Nanobody design against a secreted actinomycete protein

The target is a secreted protein from Actinomycetes, and the chain used here may be a single domain of it.

Target sequence: MVVTPDTLIRPRPVNHYRMFLTCYGDEFTYGWHHVDLFVHDELGREVNWVHWTVEADGPEAADASVRREEPDLVRTTPWEHHVSEFGMHYWTAEAAWD

The binder is a 125-residue nanobody, starting from: QVQLVESGGGSVQAGGSLRLSCAASGTTSSLKFMGWFRQAPGKEREGVAALKTRGTIKYYADSVKGRFTVSLDNAKNTVYLQMNSLKPEDTALYYCAATEKNLAYPLEVEDFAYWGQGTQVTVSA

Predicted starting complex, target first:
């Protein structure tokens, strides 16, 4: 018996979205201290973005703010440190719902 | 288990506003996300707006960002959709939906287990 490709069961939509946290160093705070939560699709395109203010920049304040604002959100990777073209320090991490 | 009842649909002229309500009852403590979907004649049902029931995060389809606001009254287990600057293309049957699943992006029809019967929104030019 031969099964042709044209009779394939169409795959159900699958939620292939990933969540990422970003926080920033003091050099670029100009009065705006915040954490970003991005949602990306499987092609890496941003499909959602939310943010909230924090009292201090950097990973420790970011972790504290996540526990306060979104207690079900869990950081699933260590914070990864980056330096932008203009010398801004920032950190990224992947997240998931617990 | 969970029952969802929508209200607030109606007819308005373009540029107008409407507020939809969805009252949830039953075992609502297990719900992770609630939101709104819509289906226009001849089109597939699509996600419009949703929120996480614990926390502050909200989600919007690109076509409604800046015009629609989703909100939740936890005391009443009621989710709202404030629709402003309505356009004829917003005409559709609007469904309330809810899910117990953890989702990174809760605007996919297949991820929602509980559905209301729908409320009609009609926007005339």
């Amino acid at each position: 018996m031969v099964v042709t490709p044209d009779t394939l069961i169409r795959p159900r939509p699958v939620n292939h979205y990933r969540m990422f946290l970003t926080c920033y160093g003091d050099e670029f705070t100009y009065g705006w201290h915040h954490v970003d939560l991005f949602v990306h699709d499987e092609l890496g395109r941003e499909v959602n973005w939310v943010h909230w203010t924090v009292e201090a920049d950097g990973p420790e304040a970011a972790d504290a703010s996540v526990r306060r604002e979104e207690p079900d959100l869990v950081r699933t990777t260590p914070w990864e440190h980056h330096v932008s073209e203009f010398g801004m320090h920032y950190w990224t991490a992947e997240a998931a719902w617990d | 288990q969970v029952q969802l009842v929508e209200s607030g649909g109606g007819s308005v002229q373009a540029g107008g506003s409407l507020r939809l309500s969805c009252a949830a009852s039953g075992t609502t403590s297990s719900l992770k996300f609630m939101g709104w979907f819509r289906q226009a004649p001849g089109k597939e049902r699509e996600g419009v707006a949703a929120l996480k029931t614990r926390g502050t995060i909200k989600y919007y389809a690109d076509s409604v960002k800046g015009r629609f606001t989703v909100s939740l009254d936890n005391a009443k287990n009621t989710v709202y959709l404030q629709m402003n600057s309505l356009k004829p293309e917003d005409t559709a049957l609007y469904y309330c939906a809810a899910t117990e699943k953890n989702l990174a992006y809760p605007l996919e029809v297949e991820d929602f287990a509980y559905w209301g019967q729908g409320t009609q929104v009609t926007v005339s030019a």

The site combines a largely hydrophobic strand surface (target M19, V47, N48, V50 and W97) with the neighboring Y17 and an acidic stretch from E69 to D72. The nanobody meets it mainly through its CDR2 and CDR3 loops. Residues are numbered sequentially along each chain, without an antibody numbering scheme. Every structure and outcome here is computed, and nothing has been measured. Each mutant is built on and compared with the baseline, the best design up to that point, and all edits are to the binder.

1. I57M+E108L. In CDR2, I57 rests against target V50, E70 and W97, with a backbone hydrogen bond to E70. In CDR3, E108 hydrogen-bonds to target Y17. The calculation strongly disfavors the pair. M57 keeps the isoleucine's contacts and adds target L37, while L108 lies against Y17 with no hydrogen bond. That missing bond may contribute, but this mutant cannot separate the two edits.

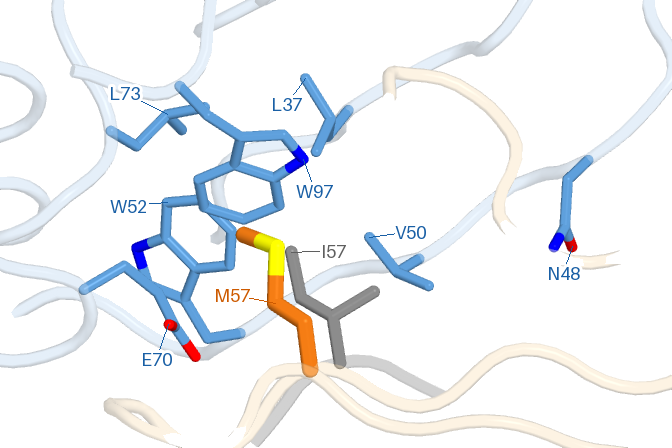
I57M with target L37, V50, E70 and W97, showing the old side chain in gray, the new one in orange and target residues in blue. In every panel, a dashed line is a polar contact in that particular model; the text goes by what most predictions agree on, which may be fewer bonds.

2. G55P+Y59H. Both positions are in CDR2, where G55 only grazes target E69 and E70 and Y59 leans on target N48. This mutant is strongly disfavored, and no reliable bound arrangement emerges. Proline may restrict a backbone that needs glycine's freedom, although the histidine could also be responsible.

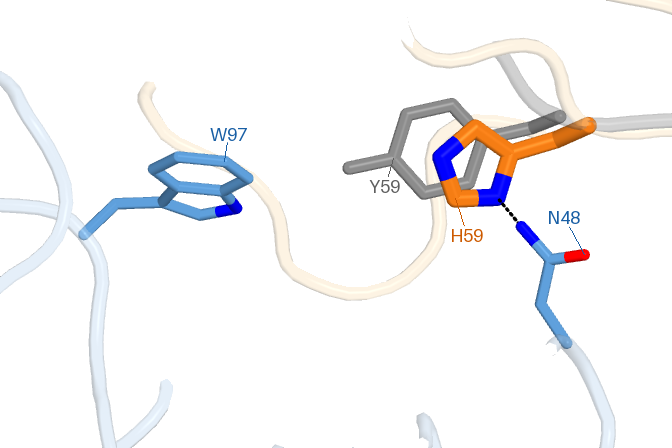
Y59H beside target N48 and W97.

3. E108L. The glutamate that hydrogen-bonds to target Y17 becomes leucine, this time with no other edit. The calculation disfavors it. L108 still touches Y17, but binder Y105 loses contact with target N48, while binder R54 lies closer against D72. A nonpolar contact seems a poor substitute for a carboxylate that can accept a hydrogen bond from the tyrosine hydroxyl.

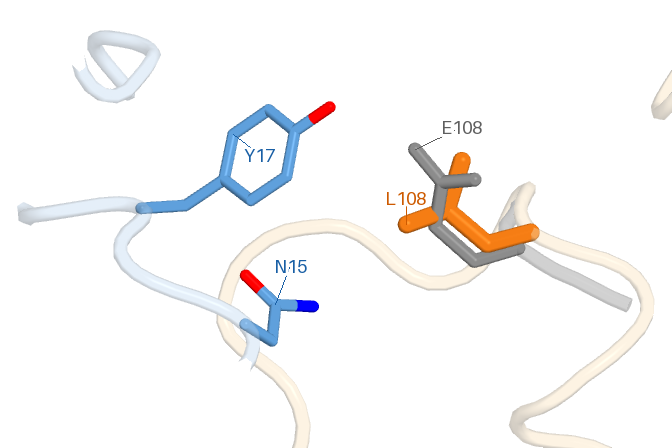
E108L near target N15 and Y17.

4. K52H+I57M. K52 of CDR2 forms a salt bridge with target D72 and lies along W97, which I57 also touches along with V50 and E70. The combination is heavily disfavored and yields no dependable model of the complex. Histidine is shorter than lysine and mostly uncharged, so it probably cannot sustain the salt bridge, but its effect is not isolated from that of M57.

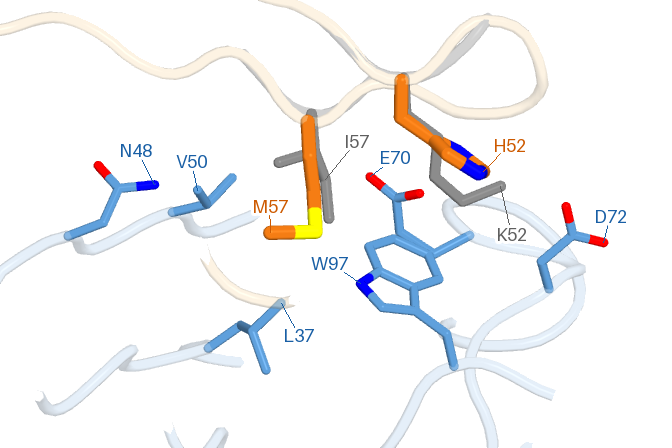
K52H and I57M with target V50, E70, D72 and W97.

5. T56H. This CDR2 threonine holds target E70 through hydrogen bonds, one of them from its backbone. The edit is disfavored by the calculation. H56 keeps the backbone bond and makes a new hydrogen bond to E69, while binder R54 and Y105 pick up target P71 and V39. However, the other bond to E70 disappears, as does the one from the I57 backbone. In this version of the loop, the gains apparently fail to cover the losses.

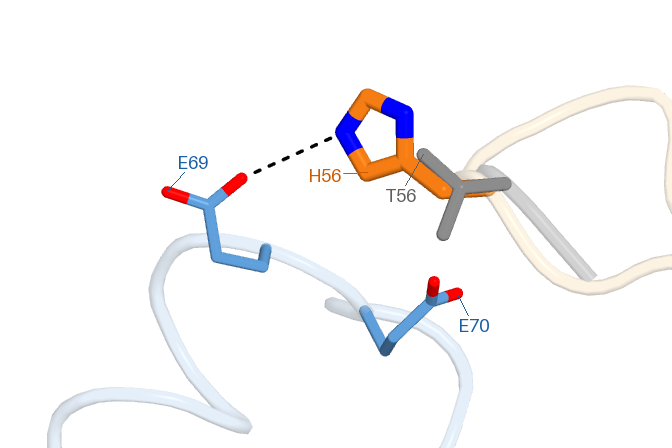
T56H next to target E69 and E70.

6. E108D. The side chain bonded to target Y17 keeps its charge and becomes one carbon shorter. The calculation disfavors this by a wide margin and finds no convincing placement for the nanobody. Taken with E108L, the result suggests that the position needs both a hydrogen-bonding group and enough length to deliver it.

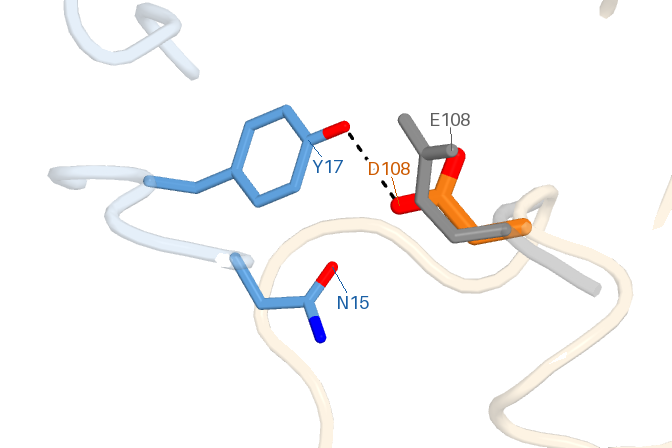
E108D near target N15 and Y17.

7. I57M. The branched side chain lying against target V50, E70 and W97 is exchanged for a longer, flexible one, with nothing else altered. The mutant is strongly disfavored, and its bound position is too uncertain to read contacts from. Methionine alone is therefore costly in the starting design and may account for part of the results for mutants 1 and 4.

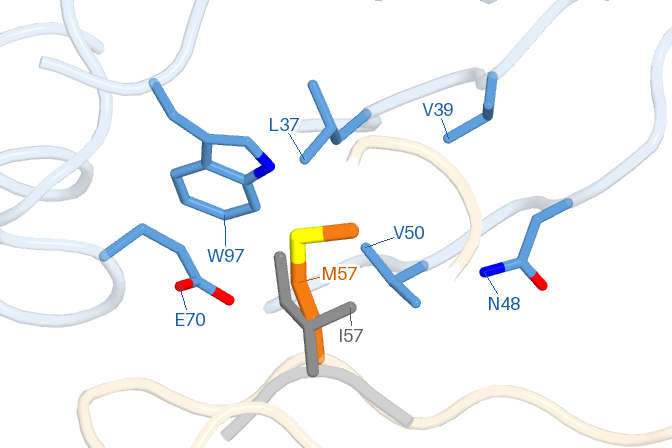
I57M among target L37, V50, E70 and W97.

8. K52R+Y59T. K52 pairs with target D72 and touches W97, and Y59 rests on target N48. The calculation favors this mutant, which becomes the baseline. R52 retains the salt bridge and lies against both D72 and W97. T59 keeps the contact with N48 and adds a hydrogen bond, and the backbone of binder K58 now bonds to N48 as well. Nearby, I57 trades target V50 for L37, and Y105 leaves N48. Arginine's broad charged group suits a place between an aspartate and an aromatic ring, and the small threonine may let the backbone approach N48. Neither edit can be credited separately.

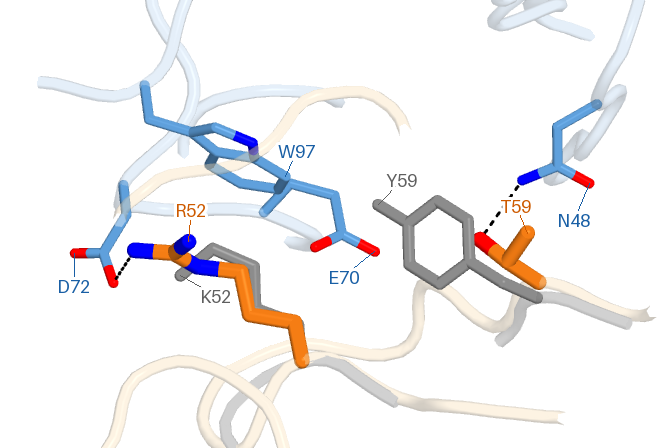
K52R and Y59T with target N48, E70, D72 and W97.

9. T56E+T59I. These threonines hydrogen-bond to target E70 and N48, respectively. Replacing both is strongly disfavored. E56 keeps only the backbone bond to E70, and I59 touches N48 without bonding to it. Two hydrogen bonds are lost and a negative charge arrives beside target E69 and E70, any of which could contribute.

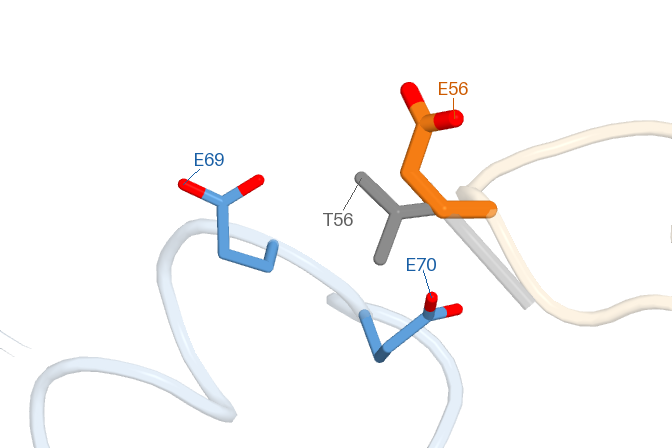
T56E next to target E69 and E70.

10. Y105L. The CDR3 tyrosine sits against target Y17 and V47. The calculation comes out heavily against leucine. L105 touches Y17 and N48 but no longer V47. Binder I57 shifts from L37 back to V50, and the K58 backbone bond to N48 is lost. The large aromatic ring probably fills this surface in a way that also helps seat CDR2.

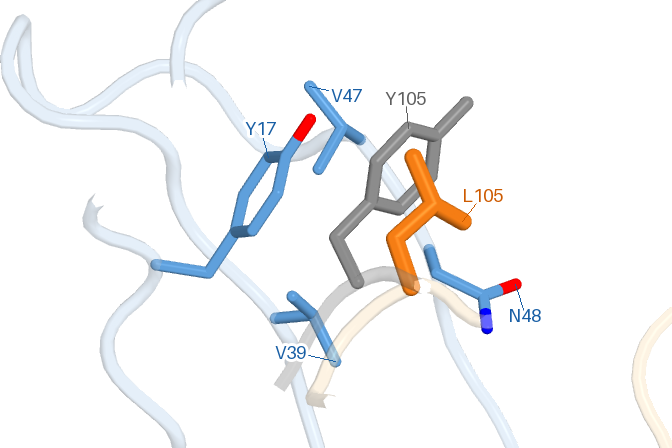
Y105L with target Y17, V39, V47 and N48.

11. I57M. With R52 and T59 in place, I57 touches target L37, E70 and W97 and bonds to E70 through its backbone. Here the edit is favored, and the baseline now carries R52, M57 and T59. M57 keeps the backbone bond and the W97 contact, while binder T56 gains a hydrogen bond between its backbone and that of target E69. The methionine itself touches fewer residues, so the benefit may come from how the loop settles. The contrast with mutant 7 shows that this edit depends on its neighbors.

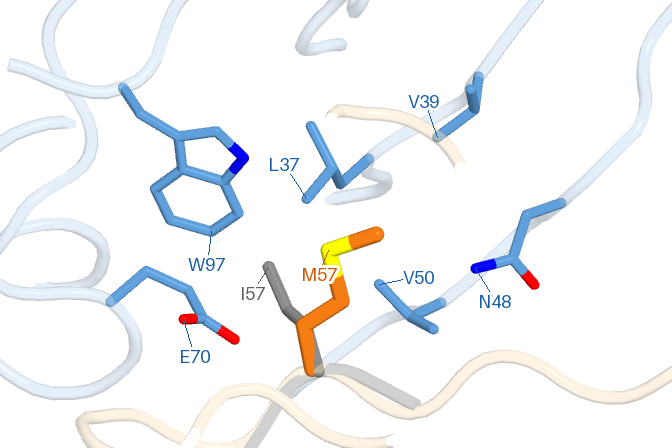
I57M among target L37, V50, E70 and W97.

12. T59H. T59 both touches target N48 and hydrogen-bonds to it. The calculation disfavors histidine. H59 preserves both interactions, and binder M57 even gains contact with target L37 and V50. The contacts do not explain the result, though a small side chain may simply fit better here than a ring.

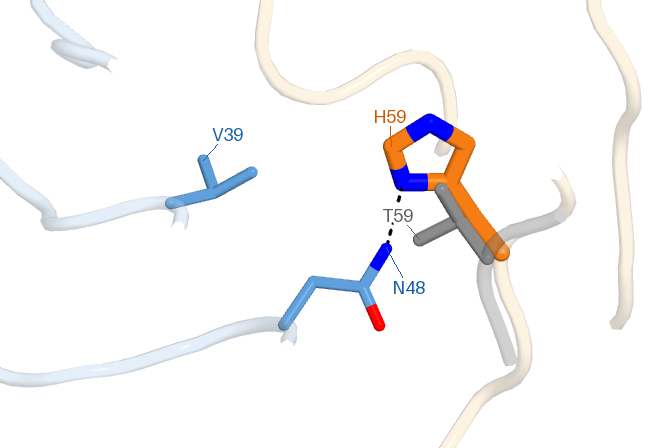
T59H beside target V39 and N48.

13. G55T+A104V. G55 lies at the fringe of target E69, E70 and P71, and A104 in CDR3 nestles against target Y17 and M19. The double edit is strongly disfavored. T55 touches and hydrogen-bonds to E70, and V104 extends to V39. Elsewhere, binder F33, R52 and R54 lose close contact with target W97, D72 and P71, respectively. Added bulk at either position may displace the surrounding interface, outweighing the local gains.

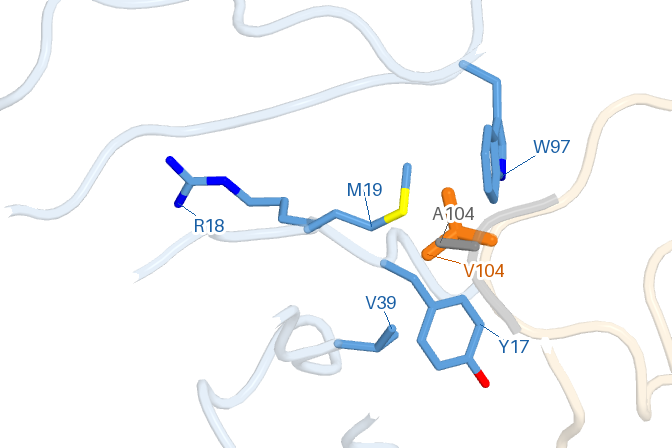
A104V with target Y17, M19, V39 and W97.

14. T56H. In the current baseline, T56 hydrogen-bonds to target E70 and to the backbone of E69. The calculation favors the edit, and H56 joins the baseline. The histidine bonds to E69, keeps the backbone bond to E70, and lies against both E70 and target W52. Binder K32 in CDR1 gains a salt bridge to D72, N102 gains a hydrogen bond to D72, and R52 bonds to the backbone of P71. In exchange, F33 leaves W97, and R52 and R54 lie less closely against D72. The W52 contact and these added bonds are not seen with mutant 5, which suggests that the intervening edits let the ring sit more productively.

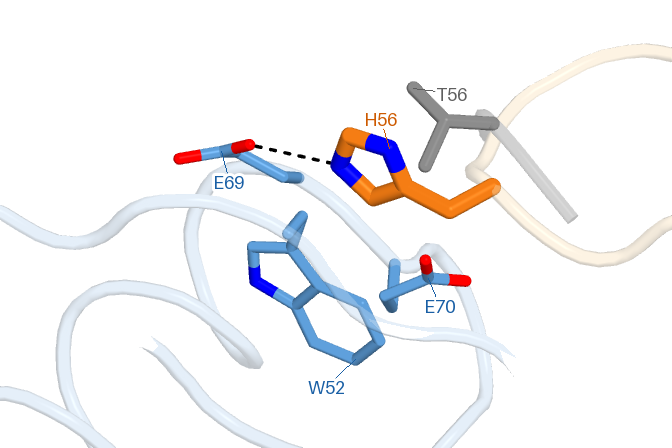
T56H with target W52, E69 and E70.

15. G55K. The glycine makes only glancing contact with target E69 and E70. Lysine is disfavored by a large margin. K55 lies against E70, binder R52 gains a salt bridge to E70, and M57 reaches V50. However, R52 and R54 both lose their hold on P71, and H56 loses its backbone bond to E70. Even a charge that complements this acidic stretch appears not to compensate for disturbing the loop at its glycine.

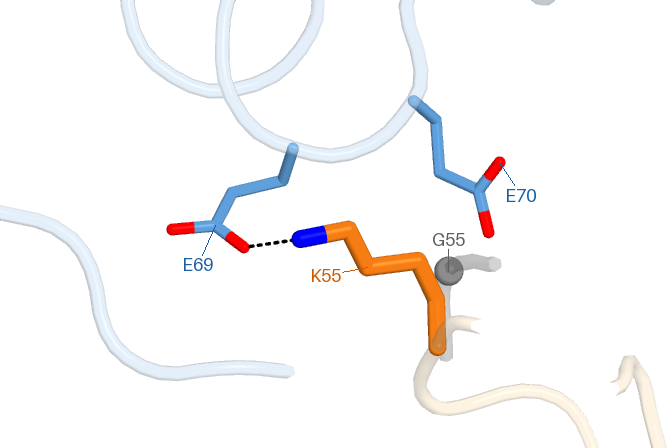
G55K next to target E69 and E70.

16. N102V+A104S. In CDR3, N102 hydrogen-bonds to target D72 and touches W97, while A104 meets target Y17 and M19. The calculation strongly disfavors the pair. V102 keeps the W97 contact but cannot bond to D72. S104 retains the alanine's contacts and adds a hydrogen bond to W97, while binder R52 and R54 lose their links to P71. The missing D72 bond is a plausible cause, as is a hydroxyl beside the nonpolar M19, and the two are not separated.

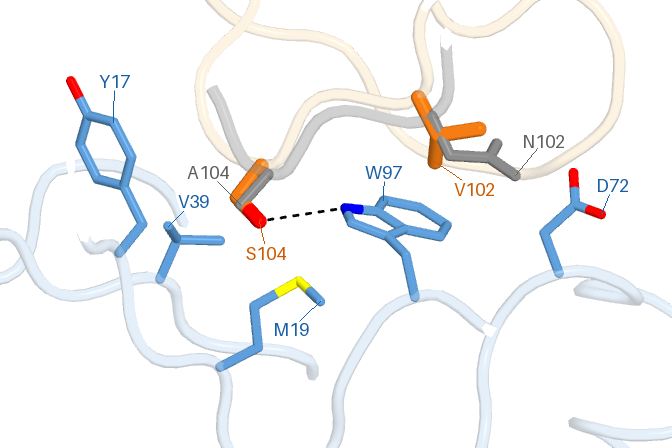
N102V and A104S with target Y17, M19, D72 and W97.

17. R54M. This CDR2 arginine, paired with target D72 in the starting design, now just rests on P71. The calculation is essentially indifferent to the edit, so the baseline keeps R54. M54 makes the same contact with P71, suggesting that a long side chain is enough here and the charge adds little.

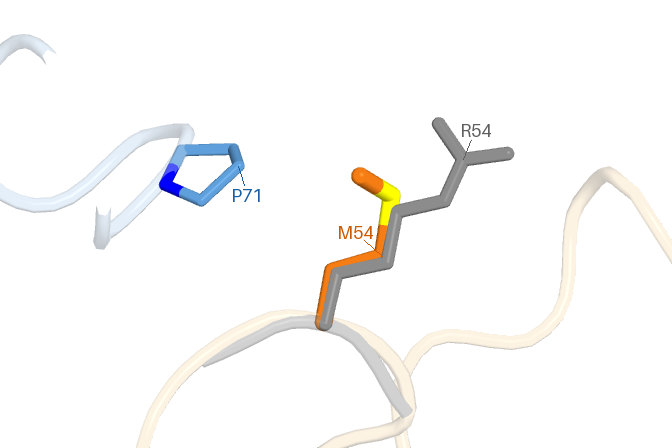
R54M beside target P71.

18. N102K. The asparagine that bonds to target D72 and touches W97 is replaced by a longer, positively charged residue. This is disfavored by the calculation. K102 gives up both partners and touches target D98 instead. Binder R54 regains a salt bridge to D72, but K32 loses its own, R52 loses its bond to P71, and H56 leaves target W52. A short polar side chain seems better suited to maintaining the network around D72.

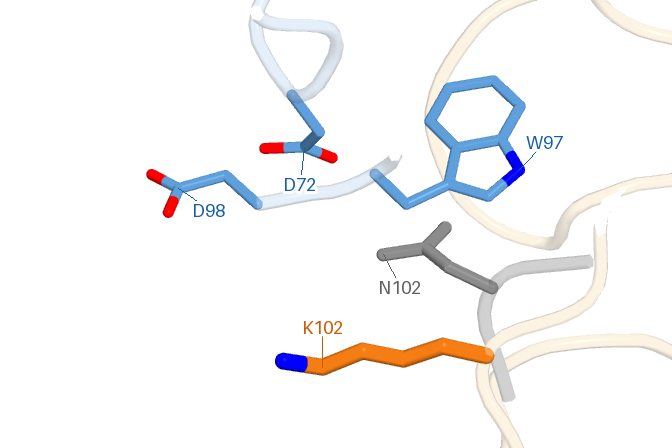
N102K with target D72, W97 and D98.

The best design overall is mutant 14, which carries K52R+T56H+M57 and T59 as the four changes from the start (in full, K52R+T56H+I57M+Y59T). The calculation strongly favors it over the starting design and predicts its interface with confidence.

Final sequence: QVQLVESGGGSVQAGGSLRLSCAASGTTSSLKFMGWFRQAPGKEREGVAALRTRGHMKTYADSVKGRFTVSLDNAKNTVYLQMNSLKPEDTALYYCAATEKNLAYPLEVEDFAYWGQGTQVTVSA

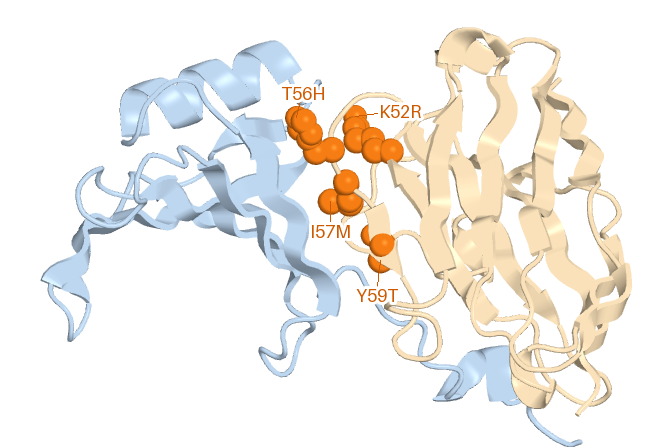
The whole final complex, with the target in pale blue, the binder in pale orange and the side chains that differ from the start as orange spheres.

The predictions favor a binder that surrounds target D72 with positive and polar groups while covering W97. Binder K32 and R52 supply the salt bridges, and the short amide of N102 supplies a hydrogen bond. R52, M57 and N102 lie against W97, and the L103 backbone bonds to it. Along CDR2, the preferred arrangement has histidine at 56 against target W52, E69 and E70, and a small hydrogen-bonding residue at 59, which holds N48 together with the K58 backbone. M57 and H56 are favored only after other CDR2 changes, so neither should be assumed to work alone.

Around target Y17, the predictions favor an aromatic ring at binder 105 and the full reach of glutamate at 108. Alanine at 104 and glycine at 55 are best kept, since every mutant altering them is disfavored, although only G55K is tested alone. Position 54 accepts either arginine or methionine against P71. The changes to avoid are shortening E108 or making it nonpolar, replacing the Y105 ring with leucine, putting lysine at 55 or 102, and gaining a local contact at the expense of the hydrogen bonds to target N48 and the E69 to D72 stretch.